Designing a nanobody against a phage tail assembly protein

The target is a phage tail assembly protein from Nitrobacteraceae, or possibly one domain of it, and the binder is a nanobody.

Target sequence: MTNQTTTFTPTEPIAYNDKTYPALTLHKMKAKDLVAADLVTGETRKSFAIIASMAGVPIGVVEDLDIDDFERLSEVAAPLMGKSARAAIKAAKEKTAE

Starting nanobody: QVQLQESGGGLVQAGGSLRLSCAASGNISGIDLMGWYRQAPGKEREFVAGIDDDGQILYADSVKGRFTISRDNAKNTVYLQMNSLKPEDTAVYYCAVIRRDSGGPNDYTRYWGQGTQVTVSS

Predicted structure:
Amino acid sequence: MTNQTTTFTPTEPIAYNDKTYPALTLHKMKAKDLVAADLVTGETRKSFAIIASMAGVPIGVVEDLDIDDFERLSEVAAPLMGKSARAAIKAAKEKTAE
Amino acid sequence: QVQLQESGGGLVQAGGSLRLSCAASGNISGIDLMGWYRQAPGKEREFVAGIDDDGQILYADSVKGRFTISRDNAKNTVYLQMNSLKPEDTAVYYCAVIRRDSGGPNDYTRYWGQGTQVTVSS
Repeated sequence: MTNQTTTFTPTEPIAYNDKTYPALTLHKMKAKDLVAADLVTGETRKSFAIIASMAGVPIGVVEDLDIDDFERLSEVAAPLMGKSARAAIKAAKEKTAE
Repeated sequence: QVQLQESGGGLVQAGGSLRLSCAASGNISGIDLMGWYRQAPGKEREFVAGIDDDGQILYADSVKGRFTISRDNAKNTVYLQMNSLKPEDTAVYYCAVIRRDSGGPNDYTRYWGQGTQVTVSS
């Protein structure tokens, strides 16, 4: 398998900590991205942490997305992840939507 | 199947230093990250430090500047130099290895050592 990246463009550029993120470029998940979840508390935040680490951005960038943009980001991220990480993110999305 | 052998724990006064080491053996191909977690009594296991096969390093905020992780790839061994130790660092320290498994290039399995006690007295 070749290395794989993909680009996600939010509906509006994300402003966070005096920086603007017009797009996020995600890389294939590595173990360090899984470990990012271990640095935060809360199941939803752990899912955000994995995706943020894959994009090389602070978790707050992902946390500031509206639900529709996060759903699209999750779909973009899924091919770059293993089965366990995809399942955990799907479960976290279902809890958030309630 | 990865076997982990930890050493270096013990009792030390606050402000002191300890060095932990952990050697991995067995099915070591596909090891991506080696590192350390810790668990204090009554608390959940938490990440401390990790170093991946590209040499990228992560630290928990609580140990940055005091702990240094390093890795000897030829020996499949990870080291944690712990300086300026505080009573709050008292915990069982677990060596951890995260290895790419056969489920796909993005699937990982965590392996744990048995743990080594670090006690920091005031």

The site on the target comprises a loop from Lys28 to Lys30, a helical face bearing Ala31, Lys32, Leu34, Val35, Asp38 and Leu39, and a second segment from Leu80 to Ser84. Numbering runs sequentially along each chain and follows no antibody scheme. All structures and binding effects here are predictions rather than measurements, and they may be mistaken.

Each round makes one or more substitutions in the parent sequence, the best nanobody so far, and compares the variant with it.

The first round builds Leu58Arg, in CDR2, from the starting design, and the variant is predicted to be the weaker binder. Leu58 only grazes target Lys32 and Val35, but with arginine no reliable complex emerges. A positive charge may be unwelcome beside a lysine and a nonpolar valine. Leu58 stays.

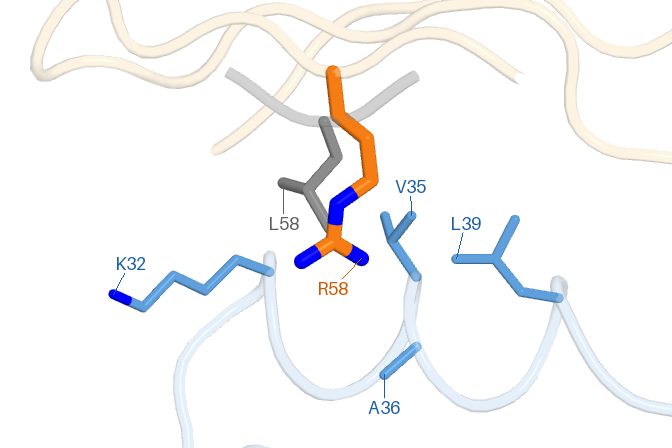
Leu58Arg beside target Lys32, Val35, Ala36 and Leu39, with the old side chain in gray, the new one in orange and target residues in blue. In every panel, a dashed line is a polar contact in that particular model; the description keeps to bonds found in a majority of the models.

The next substitution, Ile98Trp in CDR3, has a favorable predicted effect on binding. Isoleucine rests against target Ala31, whereas tryptophan reaches Val35 as well. The binder's Leu58 also settles onto that valine, although its Tyr108 loses contact with target Met29. The broad indole ring probably covers the nonpolar helix face more fully. This variant becomes the parent sequence.

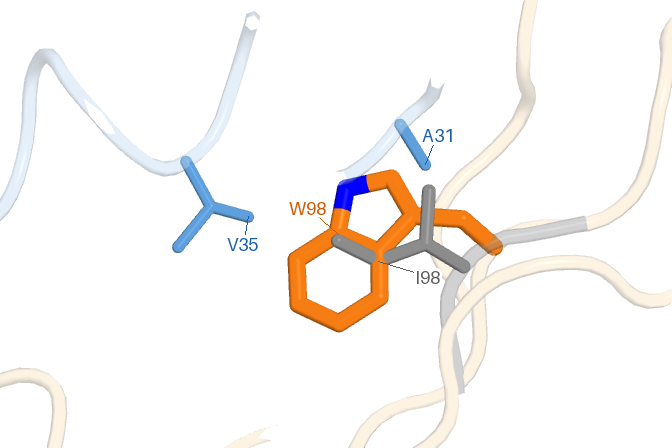
Ile98Trp with target Ala31 and Val35.

Against the new parent, Arg110Asn in CDR3 likely loses on binding by a wide margin. Arg110 forms a salt bridge with target Asp38, and the variant has no dependable bound position. Shorter and uncharged, asparagine presumably cannot replace that pairing, so arginine is retained.

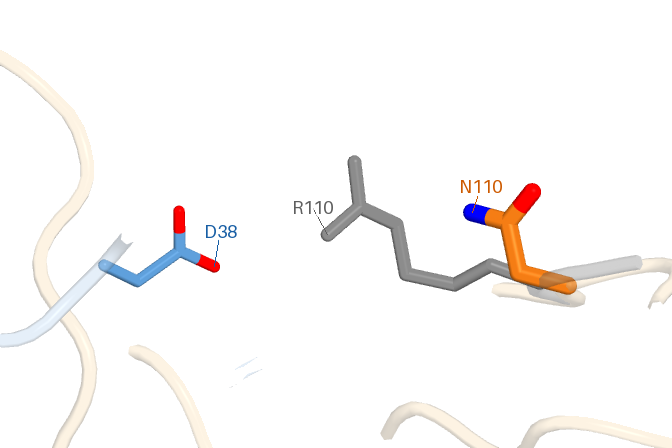
Arg110Asn, overlaid on the parent's pose, near target Asp38.

If the binder acquires Asp32Ser in CDR1, the complex is expected to be less stable. Asp32 pairs with target Lys30, lies against Ala31 and hydrogen-bonds to its backbone. Serine merely brushes Ala31, and the binder's Asp53 loses its own salt bridge to Lys30. Serine seems too small or too weakly attracted to hold this spot, and it is discarded.

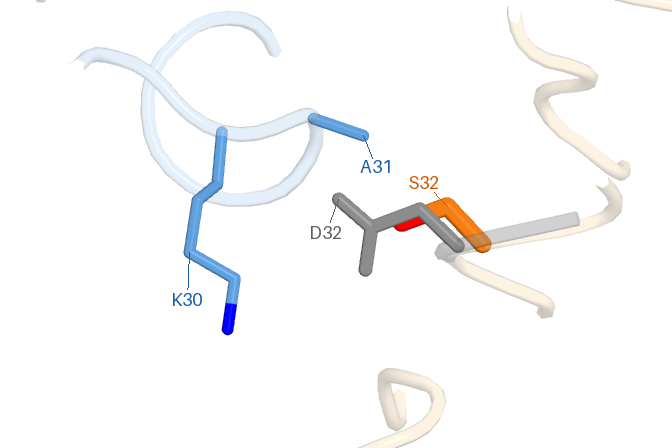
Asp32Ser with target Lys30 and Ala31.

With Asp32Leu, Asp53Leu, Gln56Asp and Asp107Thr together, the parent is predicted to remain much the better binder. In the parent, Asp32 and Asp53 pair with target Lys30, Gln56 lies against Lys32, and Asp107 in CDR3 hydrogen-bonds to the backbone of target Lys83 and Ser84. The variant cannot be placed with confidence. Lost charge around Lys30 is a plausible cause, but the four effects cannot be separated, and none of the substitutions is kept.

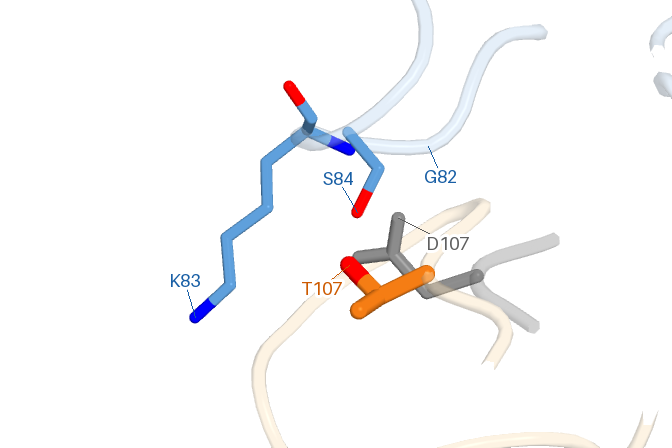
Asp107Thr, overlaid on the parent's pose, near target Gly82, Lys83 and Ser84.

A variant combining Asp32Glu, Leu33Phe, Asp52Tyr and Asp54Tyr is modelled as a far weaker binder. The parent's Asp32, Asp52, Asp53 and Asp54 all form salt bridges with target Lys30, and these all disappear. Tyr52 lies against target Lys32 and Val35 instead, and Tyr54 scarcely meets Lys32. In CDR1, Glu32 just grazes target Ala31, while Phe33 keeps Val35 but loses leucine's hold on Ala31 and Lys32. The new aromatic contacts apparently cannot repay the lost charge pairing. The parent is unchanged.

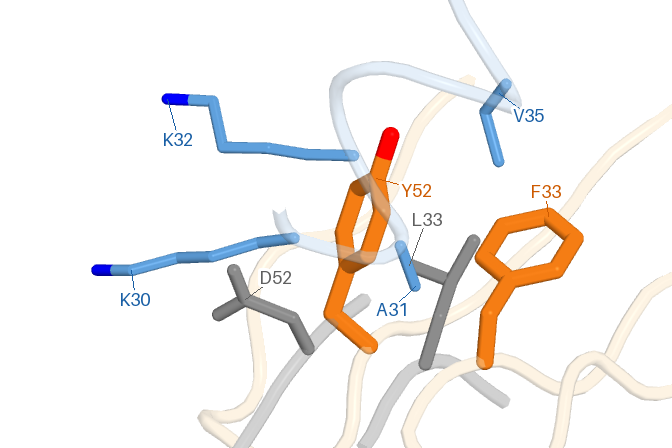
Leu33Phe and Asp52Tyr with target Lys30, Ala31, Lys32 and Val35.

For Asn106Arg, in CDR3, the predicted effect is favorable. Asparagine contacts target Lys28 and Met29 and hydrogen-bonds to the backbone of Leu80. Arginine preserves these interactions and extends to Met81. Its reach appears to outweigh the cost of placing a positive charge near Lys28, and Arg106 joins the parent sequence.

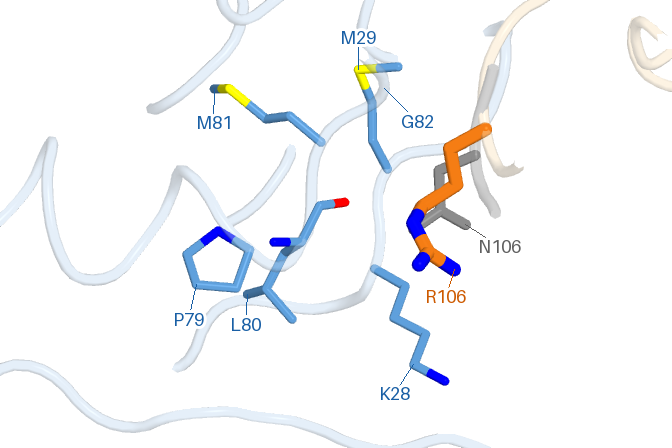
Asn106Arg with target Lys28, Met29, Leu80 and Met81.

Arg106Met likely loses heavily to this parent on binding. No convincing complex is found, even though methionine is long and removes the like charge near target Lys28. Both asparagine and arginine can donate a side-chain hydrogen bond, which methionine cannot, suggesting that the link to the Leu80 backbone matters. Arg106 stays.

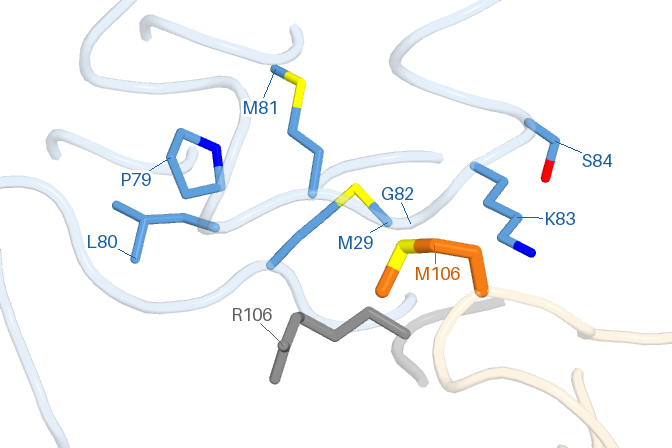
Arg106Met, overlaid on the parent's pose, near target Met29, Leu80, Met81 and Gly82.

Should the binder take on Asp52Asn, Pro105Ile, Arg106Gly and Tyr108Glu, the complex is expected to be far less stable. Pro105 hardly touches target Gly82, but the other changes remove a charge paired with Lys30, the side chain reaching Leu80, and a ring lying across Lys30, Ala31 and Leu34. The variant's placement is uncertain, and any of these losses could contribute. The set is dropped.

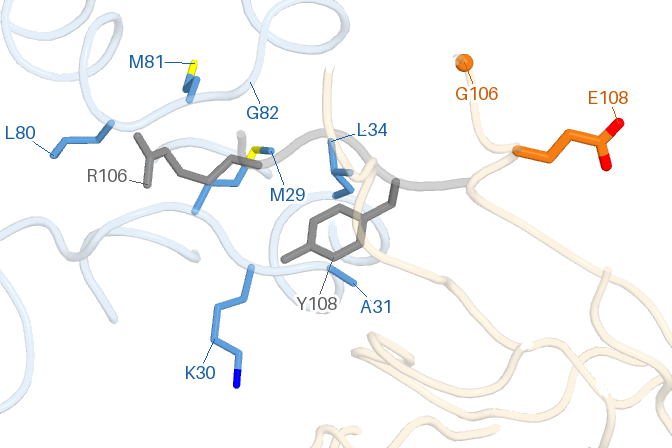
Arg106Gly and Tyr108Glu, overlaid on the parent's pose, near target Lys30, Ala31, Leu34 and Leu80.

When Asp32Ser is tried again, now alongside Arg106, the parent is predicted to be the better binder. Serine once more gives up the salt bridge to target Lys30 and the hydrogen bond to Ala31, and the binder's Asp53 again lets go of Lys30. Framework Phe47 gains contact with target Asp38, but the binder's Asp107 loses a hydrogen bond to Ser84. The repeat suggests that position 32 helps seat its neighbors. Asp32 remains.

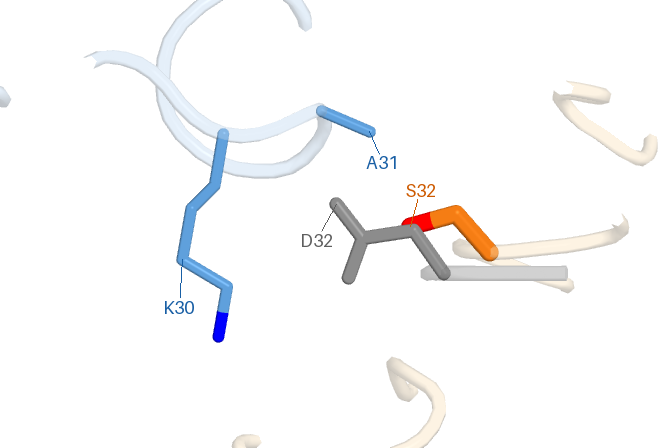
Asp32Ser in the Arg106 background, with target Lys30 and Ala31.

The variant carrying Asp52Thr, Arg106Phe, Asp107Ser and Tyr108Phe is computed to bind much more weakly. It alters a partner of target Lys30 along with the CDR3 stretch that contacts Leu80 through Ser84 and Ala31, and no trustworthy pose results. Lost charges and hydrogen bonds may be responsible, though no single substitution can be blamed. The parent stands.

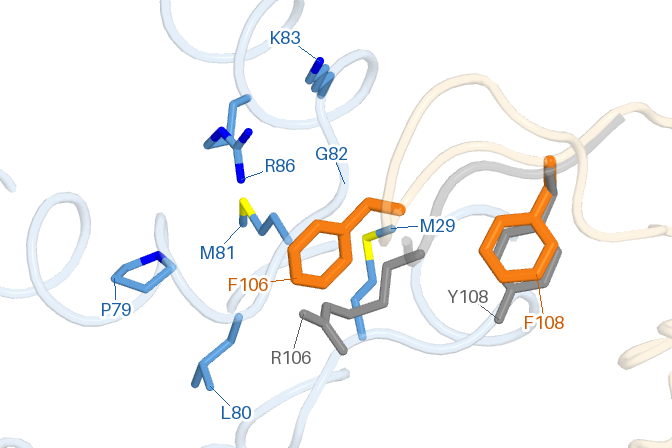
Arg106Phe and Tyr108Phe, overlaid on the parent's pose, near target Met29, Leu80, Met81 and Gly82.

On its own, Asp52Asn in CDR2 is strongly unfavorable for predicted binding. Asparagine is nearly the same shape as aspartate but cannot form the salt bridge with target Lys30, and the complex is no longer well defined. Charge therefore seems essential here, and its loss could suffice to explain the earlier combinations that replaced Asp52. Aspartate is kept.

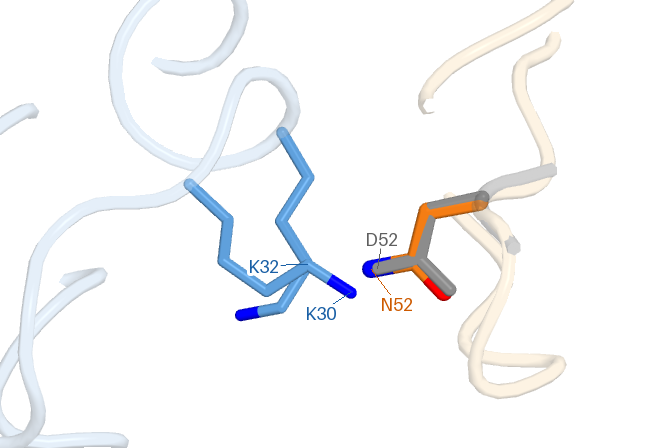
Asp52Asn, overlaid on the parent's pose, near target Lys30 and Lys32.

Taken together, Asp32Glu, Leu33Phe, Tyr59Gly and Asp107Glu likely beat the parent on binding. Glu32 still lies against target Lys30 and Ala31, though without aspartate's salt bridge or hydrogen bond. Phe33 keeps Lys32 and Val35 but leaves Ala31. Gly59 in CDR2 grazes target Leu39, where tyrosine had no consistent contact, and Glu107 preserves the interactions with Gly82, Lys83 and Ser84. Elsewhere, the binder's Phe47 gains contact with target Asp38, and its Tyr108 hydrogen-bonds to the Ala31 backbone.

These mixed changes do not clearly explain the gain. Glu32 and Phe33 also appeared in the variant with tyrosines at 52 and 54, so their surroundings seem to matter. All four substitutions enter the parent sequence.

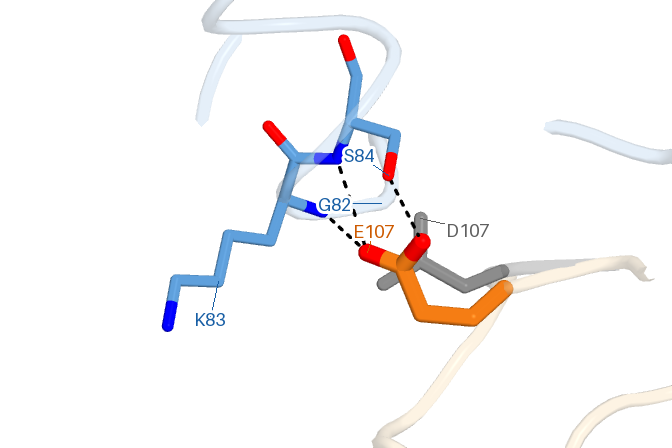
Asp107Glu with target Gly82, Lys83 and Ser84.

If Phe33Tyr follows, the modelled complex becomes far less stable. Phe33 sits against target Lys32 and Val35, and adding just a hydroxyl leaves no credible binding pose. The group may crowd the helix or be buried without a partner. Phe33 stays.

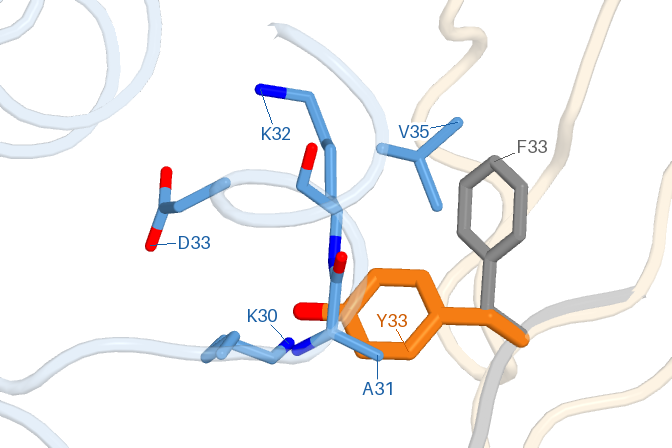
Phe33Tyr, overlaid on the parent's pose, near target Ala31, Lys32 and Val35.

With Tyr108Asn, the parent is expected to remain by far the better binder. Tyr108 covers target Lys30 and Ala31 and hydrogen-bonds to the latter's backbone, whereas the variant finds no reliable position. A small amide probably cannot supply the ring's packing surface, and it is not adopted.

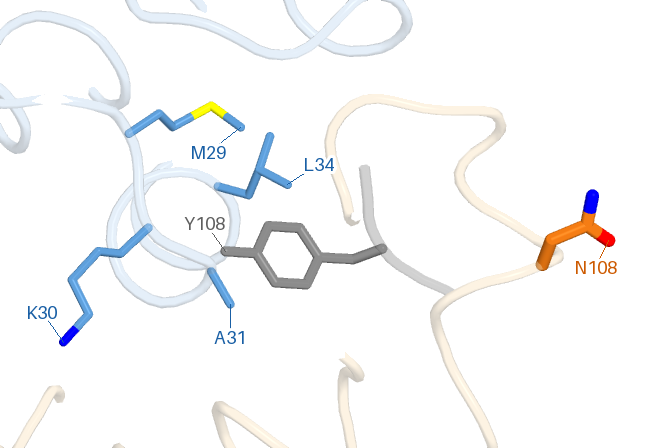
Tyr108Asn, overlaid on the parent's pose, near target Met29, Lys30, Ala31 and Leu34.

The variant built with Glu32Ile, Phe33Trp, Asp52Asn and Tyr108Gln is predicted to be a much weaker binder. The replaced residues surround target Lys30, Ala31, Lys32 and Val35, and no clear complex survives. Since Asp52Asn was damaging alone in the previous parent, little can be inferred about the other three. The parent is retained.

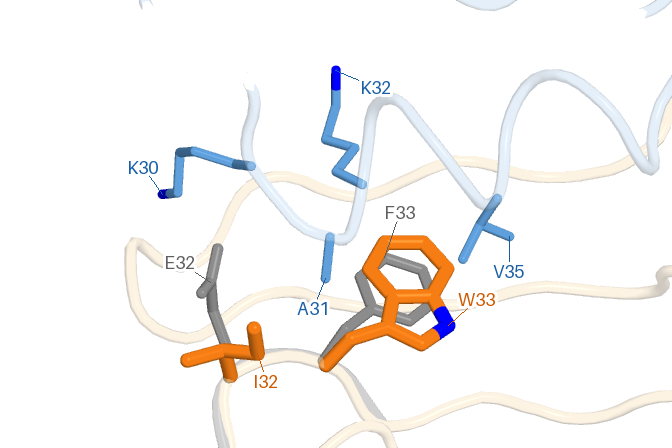
Phe33Trp and Glu32Ile, overlaid on the parent's pose, near target Lys30, Ala31, Lys32 and Val35.

The reversion Phe33Leu has essentially no predicted effect. Leucine keeps the contacts with target Lys32 and Val35 and regains Ala31. A moderately sized nonpolar side chain seems sufficient, so Phe33 is unlikely to account for the earlier joint gain. The parent keeps phenylalanine.

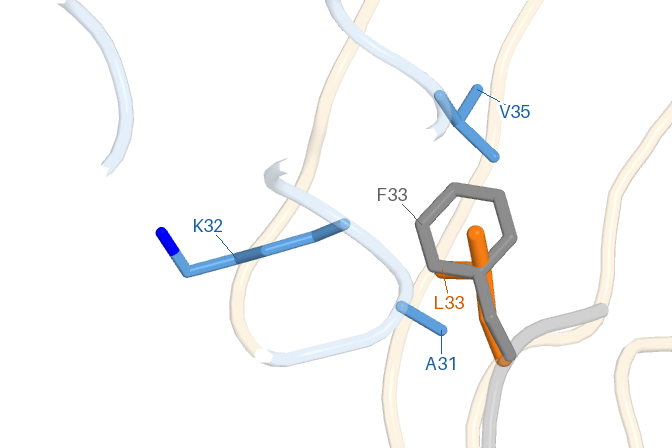
Phe33Leu with target Ala31, Lys32 and Val35.

Against the parent, Tyr108Phe likely ties on binding. Phenylalanine still covers target Lys30 and Ala31 and adds Leu34, while the hydrogen bond to Ala31 disappears. Set beside the asparagine result, this suggests that the ring matters more than the hydroxyl. Tyr108 remains.

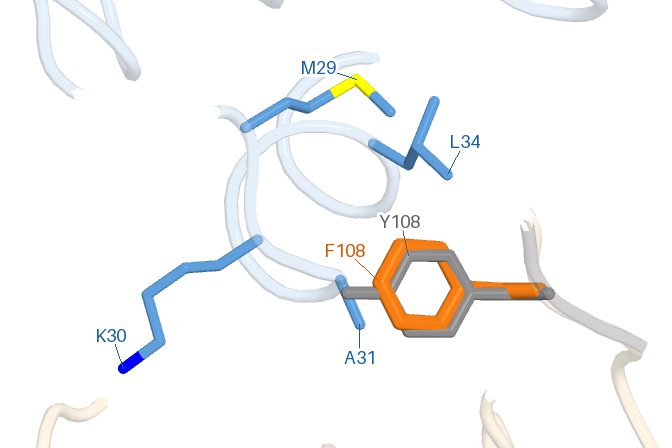
Tyr108Phe with target Met29, Lys30, Ala31 and Leu34.

The best design overall carries Asp32Glu, Leu33Phe, Tyr59Gly, Ile98Trp, Asn106Arg and Asp107Glu. It has a confidently modelled interface and is predicted to bind far better than the starting nanobody.

Final nanobody: QVQLQESGGGLVQAGGSLRLSCAASGNISGIEFMGWYRQAPGKEREFVAGIDDDGQILGADSVKGRFTISRDNAKNTVYLQMNSLKPEDTAVYYCAVWRRDSGGPREYTRYWGQGTQVTVSS

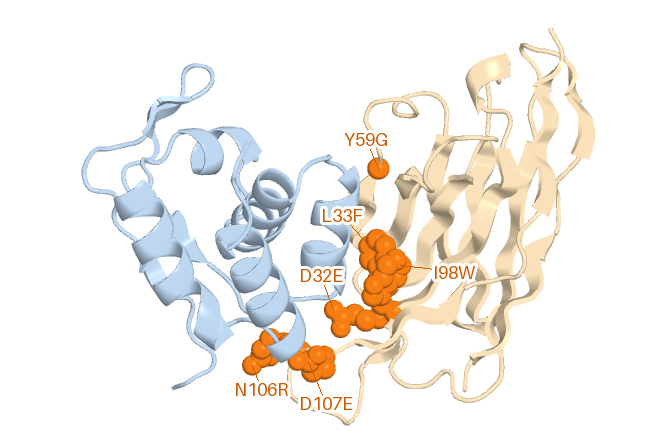
The whole final complex, with the target in pale blue, the binder in pale orange and side chains that differ from the start as orange spheres.

For this target, the predictions favor complementary charges around a nonpolar center. Target Lys30 calls for the binder's acidic cluster of Asp52, Asp53 and Asp54, with the clearest evidence at 52, and for aspartate or glutamate nearby at 32. Target Asp38 pairs with Arg110 and also meets framework Tyr37 and Phe47, which were never varied.

Over target Ala31, Lys32 and Val35, the predictions favor tryptophan at binder position 98, leucine at 58, and leucine or phenylalanine at 33, with tyrosine or phenylalanine at 108 covering Lys30 and Ala31. Along target Leu80 to Ser84, they favor a long hydrogen-bond donor such as arginine at 106 and accommodate either acidic residue at 107. They disfavor neutralizing Asp52 or Arg110, and placing serine at 32, tyrosine at 33, arginine at 58, methionine at 106 or asparagine at 108.